The target is a Roadblock/LAMTOR2 domain-containing protein from Allacma fusca, or possibly one domain of it: MQADDIDDTVKRIAGHRGVLGVIIAARDGMPIKTTMDNTSTVLYVGTAIALFERSQSLVRDVDPSNALQFMRIRTAKYELMVSVEEEYIVVAVQNTKFTE

The starting binder is a nanobody: QVQLVESGGGSVQAGGSLRLSCAASGQTDSLAAFGWFRQAPGKEREGVAALFRVGGSTYYADSVKGRFTVSLDNAKNTVYLQMNSLKPEDTALYYCAAKKPSYGTTDPFADFEYWGQGTQVTVSA

Here is the predicted structure of the unmutated complex.
Amino acid sequence: MQADDIDDTVKRIAGHRGVLGVIIAARDGMPIKTTMDNTSTVLYVGTAIALFERSQSLVRDVDPSNALQFMRIRTAKYELMVSVEEEYIVVAVQNTKFTE
Amino acid sequence: QVQLVESGGGSVQAGGSLRLSCAASGQTDSLAAFGWFRQAPGKEREGVAALFRVGGSTYYADSVKGRFTVSLDNAKNTVYLQMNSLKPEDTALYYCAAKKPSYGTTDPFADFEYWGQGTQVTVSA
């Protein structure tokens, strides 16, 4: 795990239109880097990991040789994205609406 | 690219209230946090209140906790600072600020990129 690679990844994701926050966490759920405040980081990582674990079980129950890699959850206010990489998990929050 | 315009400043007697407004325009869809800062003559600018859009977390300087409330109207892209129980030491030029997602610190008042021109608040004894 390279600190420069993580920093570059966060900057790239955070630069996309509408991205409100990016969190990189270890595969066990420990936050490594975050663009969000500490309270929101803890809440979003914990929630994302819990959901990922449930969803992974579903994927494996249907096909034991498969693995969950990515989830996208759209809410009324934003879209939550959880991506699983070799060494870490990426959680991103993106604004999907613009007020007229 | 992002413009912030404050309003609502003025003069008030100690114990009074004021509500500041900050209208955000331009490329506001990636603004992750909003803040209010103040600077009294001869002093450094200090953070007063901050609000993070995701999760809605709010943070306050110790000197204003319980008296000031920051809020956001997403539909209007407008940030408010409700200032109650005002004291003469609250007299300052108040700035609205905003930032895109940034990391590397636990300080909720760090890394603000966009700033308004400020609105004066004067509290008489």

The site spans target helices, strands and loops. It includes a hydrophobic patch (Leu20, Met36, Tyr44, Val93), a polar cluster (Asp37, Thr39, Ser40), a strand carrying Lys33 and Thr34, and a helix carrying Asp7 and Val10. Numbering is sequential along each chain rather than by an antibody scheme.

All structures here are predicted, and the verdicts on binding are computed from them, not measured. Each mutant is built on and compared with the parent sequence, meaning the best design so far.

Q: Is the mutant with Val54 to Arg, in CDR2, predicted to improve on the parent sequence?

A: No, it is a large step backward. Val54 sits against the target's Leu20, Met36, Tyr44 and Val93, while its backbone hydrogen-bonds to Ser40. With arginine, the binder cannot be reliably placed. A long, charged side chain probably suits this hydrophobic patch poorly.

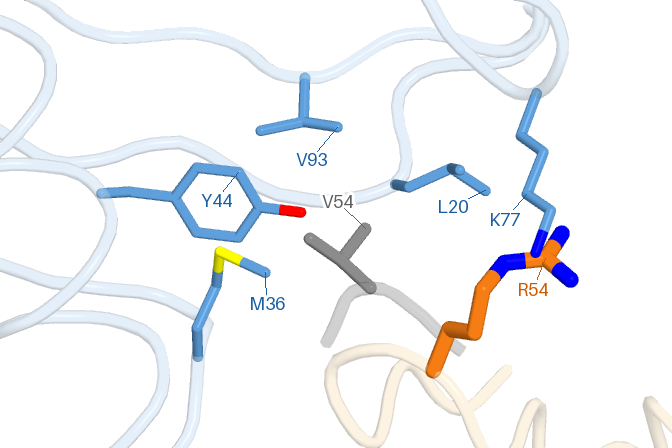
Val54 to Arg, with the old side chain gray, the new one orange, and target Leu20, Met36, Tyr44, Lys77 and Val93 blue. Dashes in these pictures mark polar contacts in a single prediction; a bond that most other predictions lack is treated as absent in the text.

Q: What is the predicted binding consequence of Phe52 to Arg with Tyr59 to Leu, both in CDR2?

A: Decline. Both aromatic rings rest against the target's Asp37, and Tyr59 also hydrogen-bonds to it. The mutant has no dependable binding geometry. Losing the rings may matter, but neither mutation can be blamed individually.

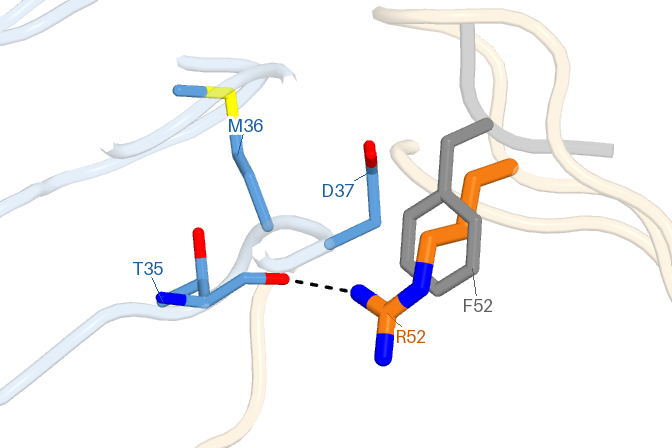
Phe52 to Arg, with target Thr35, Met36 and Asp37.

Q: Is the computed effect on affinity of Pro101 to Thr, in CDR3, positive, negative or null?

A: Negative. Pro101 lies against the target's Leu20, Gly21 and Thr35, whereas the mutant's placement is uncertain. Proline offers a nonpolar ring and restricts the backbone, so threonine may give up both fit and loop shape.

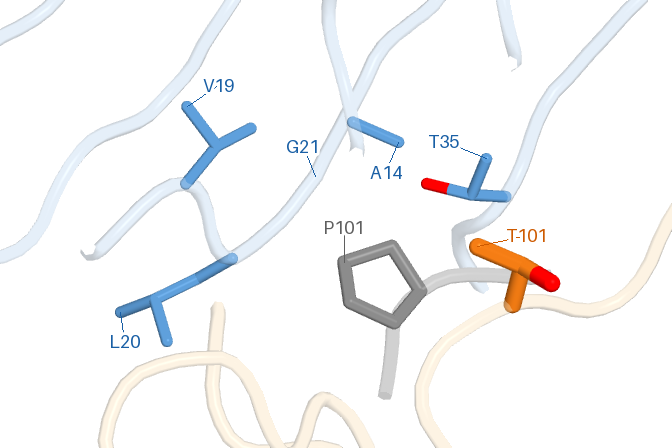
Pro101 to Thr, with target Ala14, Val19, Leu20, Gly21 and Thr35.

Q: Could Ser57 to Asn, in CDR2, weaken the interaction?

A: Unlikely; it is predicted to strengthen it. Asparagine keeps serine's hydrogen bonds to the target's Asp37 and Ser40 and adds packing against Asp37 and Thr39. The larger amide seems to fill this polar spot better. Asn57 joins the parent sequence.

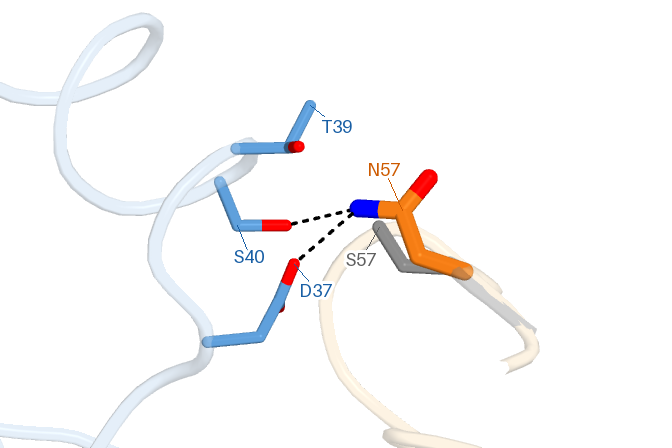
Ser57 to Asn, with target Asp37, Thr39 and Ser40.

Q: Does Asn57 to Ser, together with Gly104 to Leu in CDR3, help, hurt or leave predicted binding unchanged?

A: It hurts. Ser57 still hydrogen-bonds to the target's Asp37, but lacks asparagine's packing and its bond to Ser40. Leu104 retains glycine's backbone hydrogen bond with target Thr34 and adds contact with Thr34, Met36 and Asp37. The losses may outweigh the gains, though the two effects are not separated.

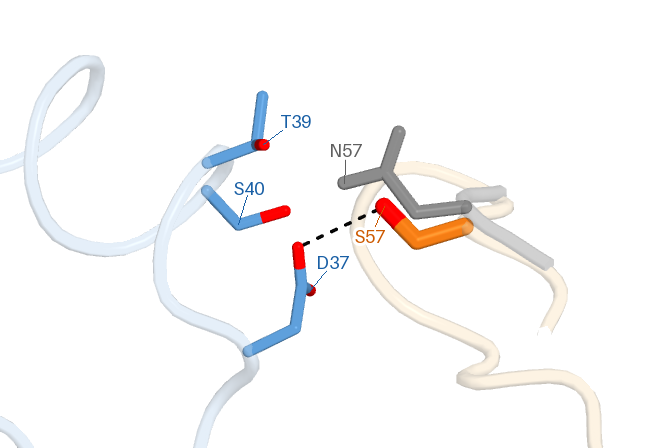
Asn57 to Ser, with target Asp37, Thr39 and Ser40.

Q: What happens to binding when CDR3 carries Ser102 to Lys?

A: It is expected to stay level. Either residue only grazes the target's Thr34 and Thr35, so the added length and charge apparently find little to engage. The parent sequence keeps Ser102.

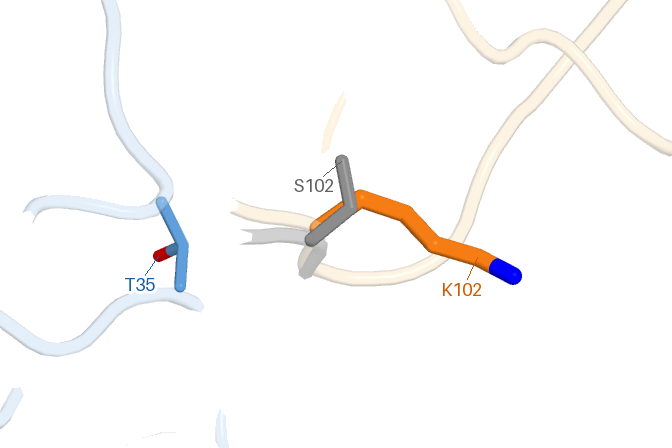
Ser102 to Lys, with target Thr35.

Q: Is Leu31 to Met in CDR1, combined with Arg53 to Asn in CDR2, a predicted improvement?

A: No, it is far worse. Leu31 just brushes the target's Leu20, while Arg53 leans on Leu20 and makes a backbone hydrogen bond to target Tyr78. No trustworthy complex emerges for the mutant. Shortening residue 53 could remove useful packing, but either mutation may contribute.

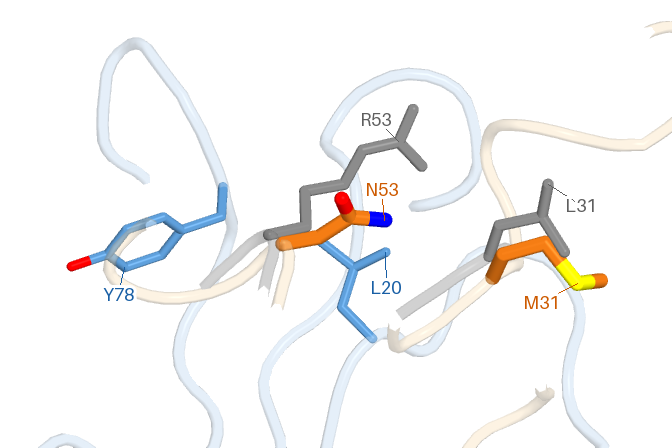
Arg53 to Asn and Leu31 to Met, with target Leu20 and Tyr78.

Q: What verdict describes modelled binding after Phe52 to Leu?

A: Decline, and a steep one. Phe52 lies against the target's Asp37, and with leucine the binder finds no convincing position. Since leucine is also hydrophobic, the size or flat face of the ring probably matters.

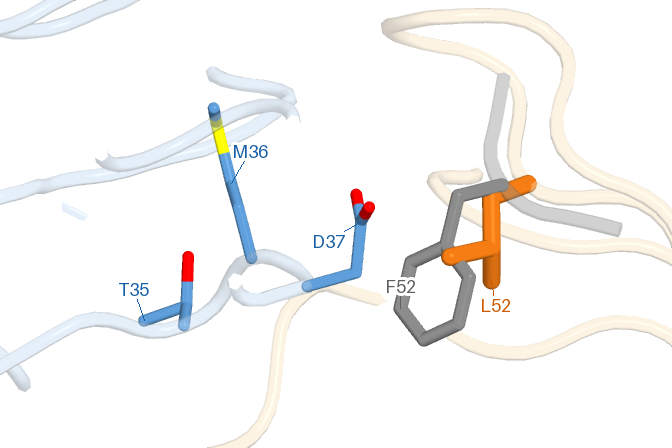
Phe52 to Leu, with target Thr35, Met36 and Asp37.

Q: Is the predicted effect on affinity of Ala32 to Glu in CDR1, plus Tyr59 to His, positive, negative or null?

A: Strongly negative. Ala32 lightly touches the target's Leu20, and Tyr59 packs and hydrogen-bonds with Asp37. The mutant's contacts cannot be established. Charge near a hydrophobic residue or a shorter reach toward Asp37 could each be responsible.

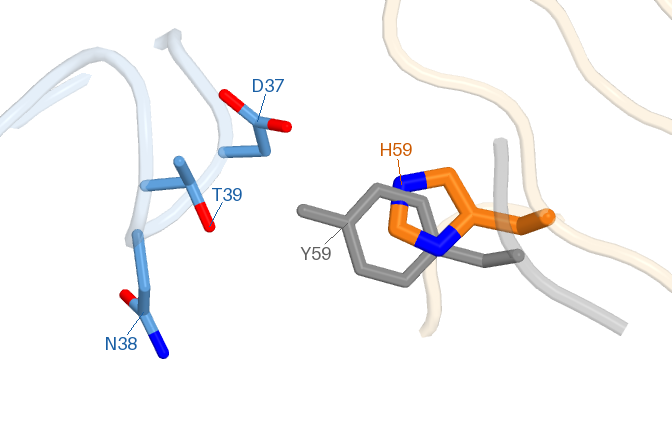
Tyr59 to His, with target Asp37, Asn38 and Thr39.

Q: Could Tyr103 to Ile, in CDR3, weaken the interaction?

A: Unlikely; the modelled interaction is stronger. Tyrosine contacts the target's Asp7, Val10, Lys11 and Lys33, and isoleucine keeps all but Lys11. A compact aliphatic group may fit better beside Val10, although the contacts alone do not explain the gain. Ile103 is carried forward.

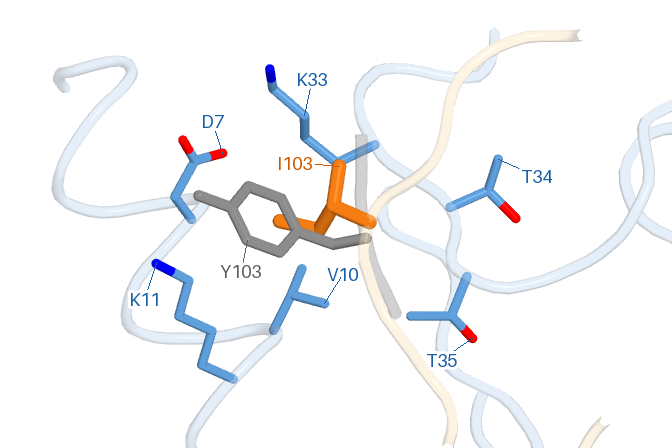
Tyr103 to Ile, with target Asp7, Val10, Lys11 and Lys33.

Q: How does Leu31 to Met alone rate for predicted binding: helps, hurts or neutral?

A: It hurts. Methionine, like leucine, scarcely reaches the target's Leu20, but the salt bridge between binder Asp29 and target Arg17 disappears. This suggests an indirect effect on how CDR1 sits. Leu31 stays.

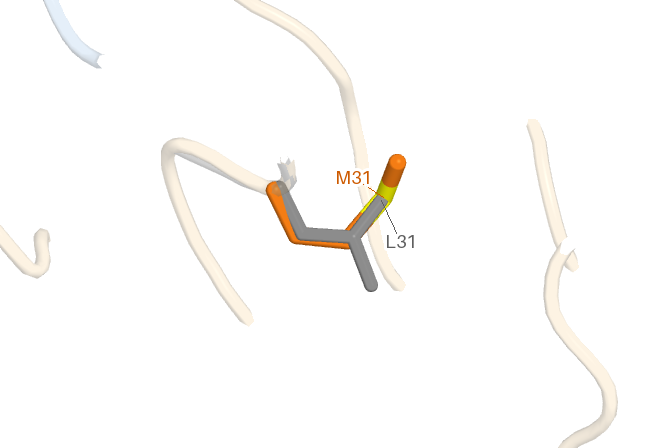
Leu31 to Met, with no target residue near enough to draw.

Q: What happens to binding when the binder carries Gly104 to Met?

A: It is predicted to deteriorate sharply. Gly104 shares a backbone hydrogen bond with the target's Thr34, while the mutant yields no reliable complex to explain the loss. The loop, as it stands, may not accommodate the side chain.

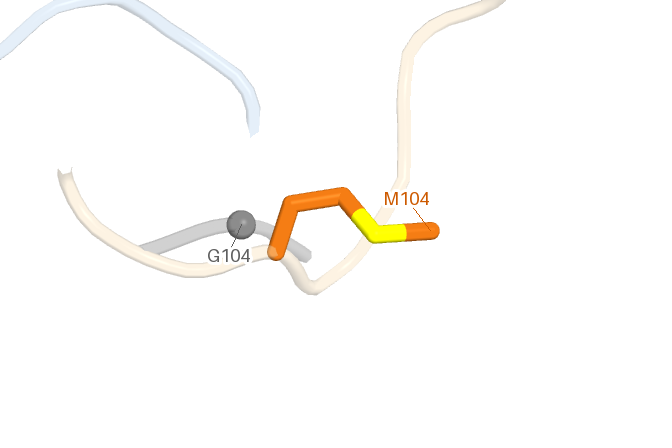
Gly104 to Met, laid onto the earlier design's pose, with no target residue near enough to draw.

Q: Is Ser102 to Lys a predicted improvement now that the parent sequence has Ile103?

A: No, the two are roughly equal. Serine and lysine again only skim the target's Thr34 and Thr35, suggesting that this side chain is peripheral with either neighbour. Ser102 remains.

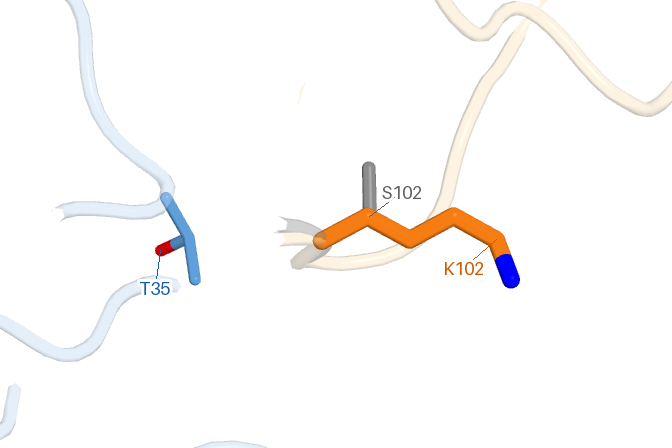
Ser102 to Lys, with target Thr35.

Q: What is the expected binding consequence of Gly104 to Met with Thr106 to Gly, both in CDR3?

A: Improvement. Met104 preserves the backbone hydrogen bond to the target's Thr34 and adds packing along Thr34, Thr35 and Met36. Residue 106 makes no consistent target contact before or after. Because Met104 alone fares much worse on the same parent sequence, Gly106 makes the difference here, perhaps by letting the loop flex to seat the methionine. Gly106 alone is untested, and both mutations are kept.

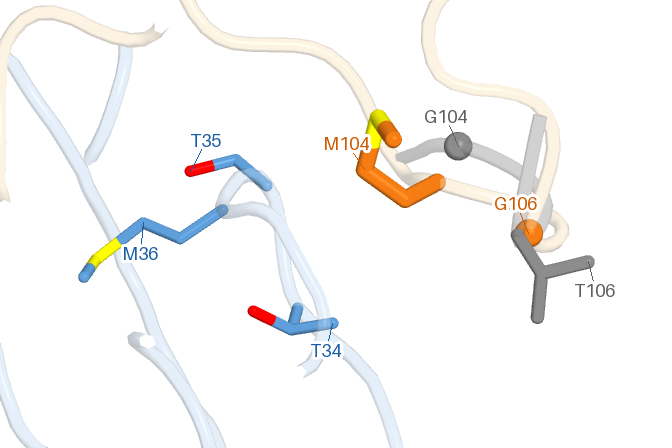
Gly104 to Met and Thr106 to Gly, with target Thr34, Thr35 and Met36.

Q: Is the computed effect of Arg53 to Asp on affinity positive, negative or null?

A: Negative, by a wide margin. Arg53 rests on the target's Leu20, and the mutant has no clear placement. Arginine's long hydrocarbon stem can cover a leucine as short, polar aspartate and asparagine cannot, which may explain the loss. Charge could also contribute.

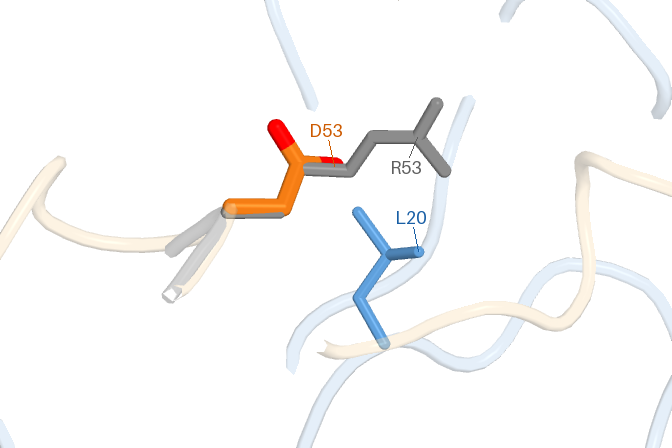
Arg53 to Asp, laid onto the earlier design's pose, with target Leu20.

Q: Could Tyr59 to Phe weaken the interaction?

A: Yes, it is predicted to weaken it greatly. Tyr59 packs and hydrogen-bonds with the target's Asp37. Without the hydroxyl the binder shifts: Phe59 meets target Gly18, Leu20, Phe98 and Thr99 instead, and binder Asn57 loses contact with Thr39. The bond to Asp37 therefore seems to help set the binder's orientation.

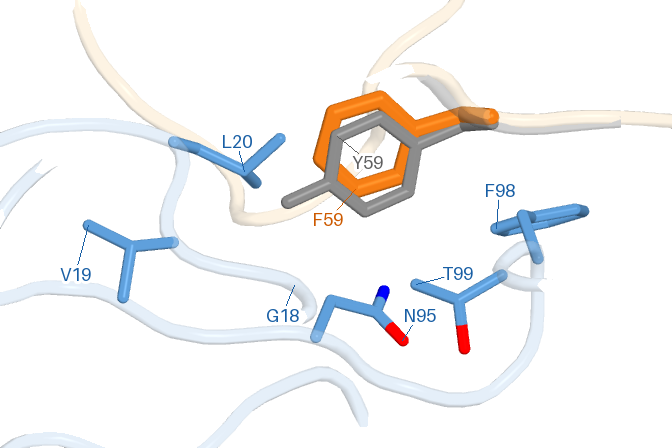
Tyr59 to Phe, with the old binder laid onto the new pose, beside target Gly18, Leu20, Phe98 and Thr99.

Q: Does Asn57 to Ala help, hurt or leave modelled binding unchanged?

A: It hurts. Alanine still touches the target's Asp37 but loses the hydrogen bonds to Asp37 and Ser40 and the contact with Thr39. Elsewhere in the binder, Phe52 loses its packing on Asp37, Tyr59 its bond to Asp37, and Val54 its backbone bond to Ser40, though Pro101 gains contact with target Ala14. Asn57 appears to steady its CDR2 neighbours, and it stays.

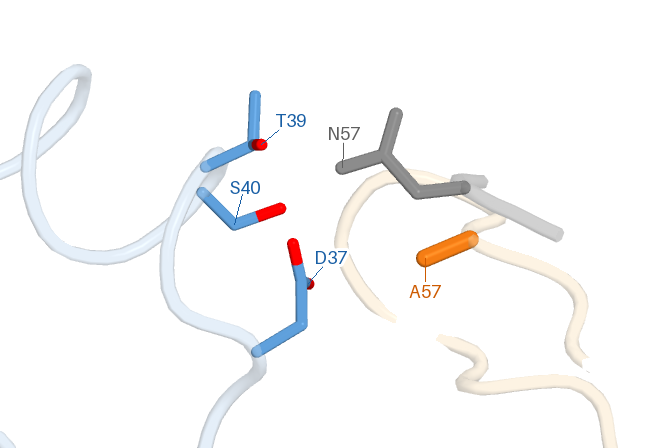
Asn57 to Ala, with target Asp37, Thr39 and Ser40.

The best design combines Ser57 to Asn, Tyr103 to Ile, Gly104 to Met and Thr106 to Gly. It is predicted to bind far better than the start, with a confidently modelled interface.

Its sequence is: QVQLVESGGGSVQAGGSLRLSCAASGQTDSLAAFGWFRQAPGKEREGVAALFRVGGNTYYADSVKGRFTVSLDNAKNTVYLQMNSLKPEDTALYYCAAKKPSIMTGDPFADFEYWGQGTQVTVSA

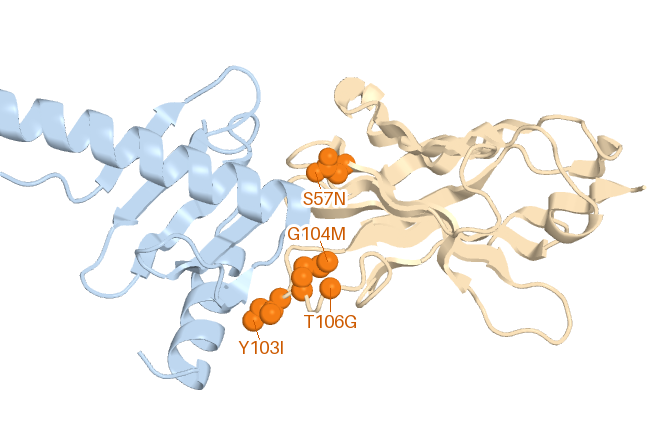
The whole final complex, with the target pale blue, the binder pale orange, and side chains that differ from the start as orange spheres.

Against this target, the predictions favor a closely fitted CDR2. Small, nonpolar Val54 covers the hydrophobic patch, and long Arg53 lies on target Leu20. Around target Asp37, they favor the ring of Phe52, the amide of Asn57 and the hydroxyl of Tyr59.

In CDR3, they favor Pro101 against target Leu20 and Thr35, aliphatic Ile103 against Asp7 and Val10, and Met104 along Thr34 to Met36 when paired with Gly106. Binder position 102 accepts serine or lysine. In CDR1, Asp29 contacts target Asn95 and Phe98, Ser30 hydrogen-bonds to target Gly18, and leucine is preferred to methionine at 31.

The predictions argue against arginine at binder position 54, a short polar residue at 53, losing the ring at 52 or 101, removing hydrogen-bonding groups at 57 or 59, and placing methionine at 104 while Thr106 remains.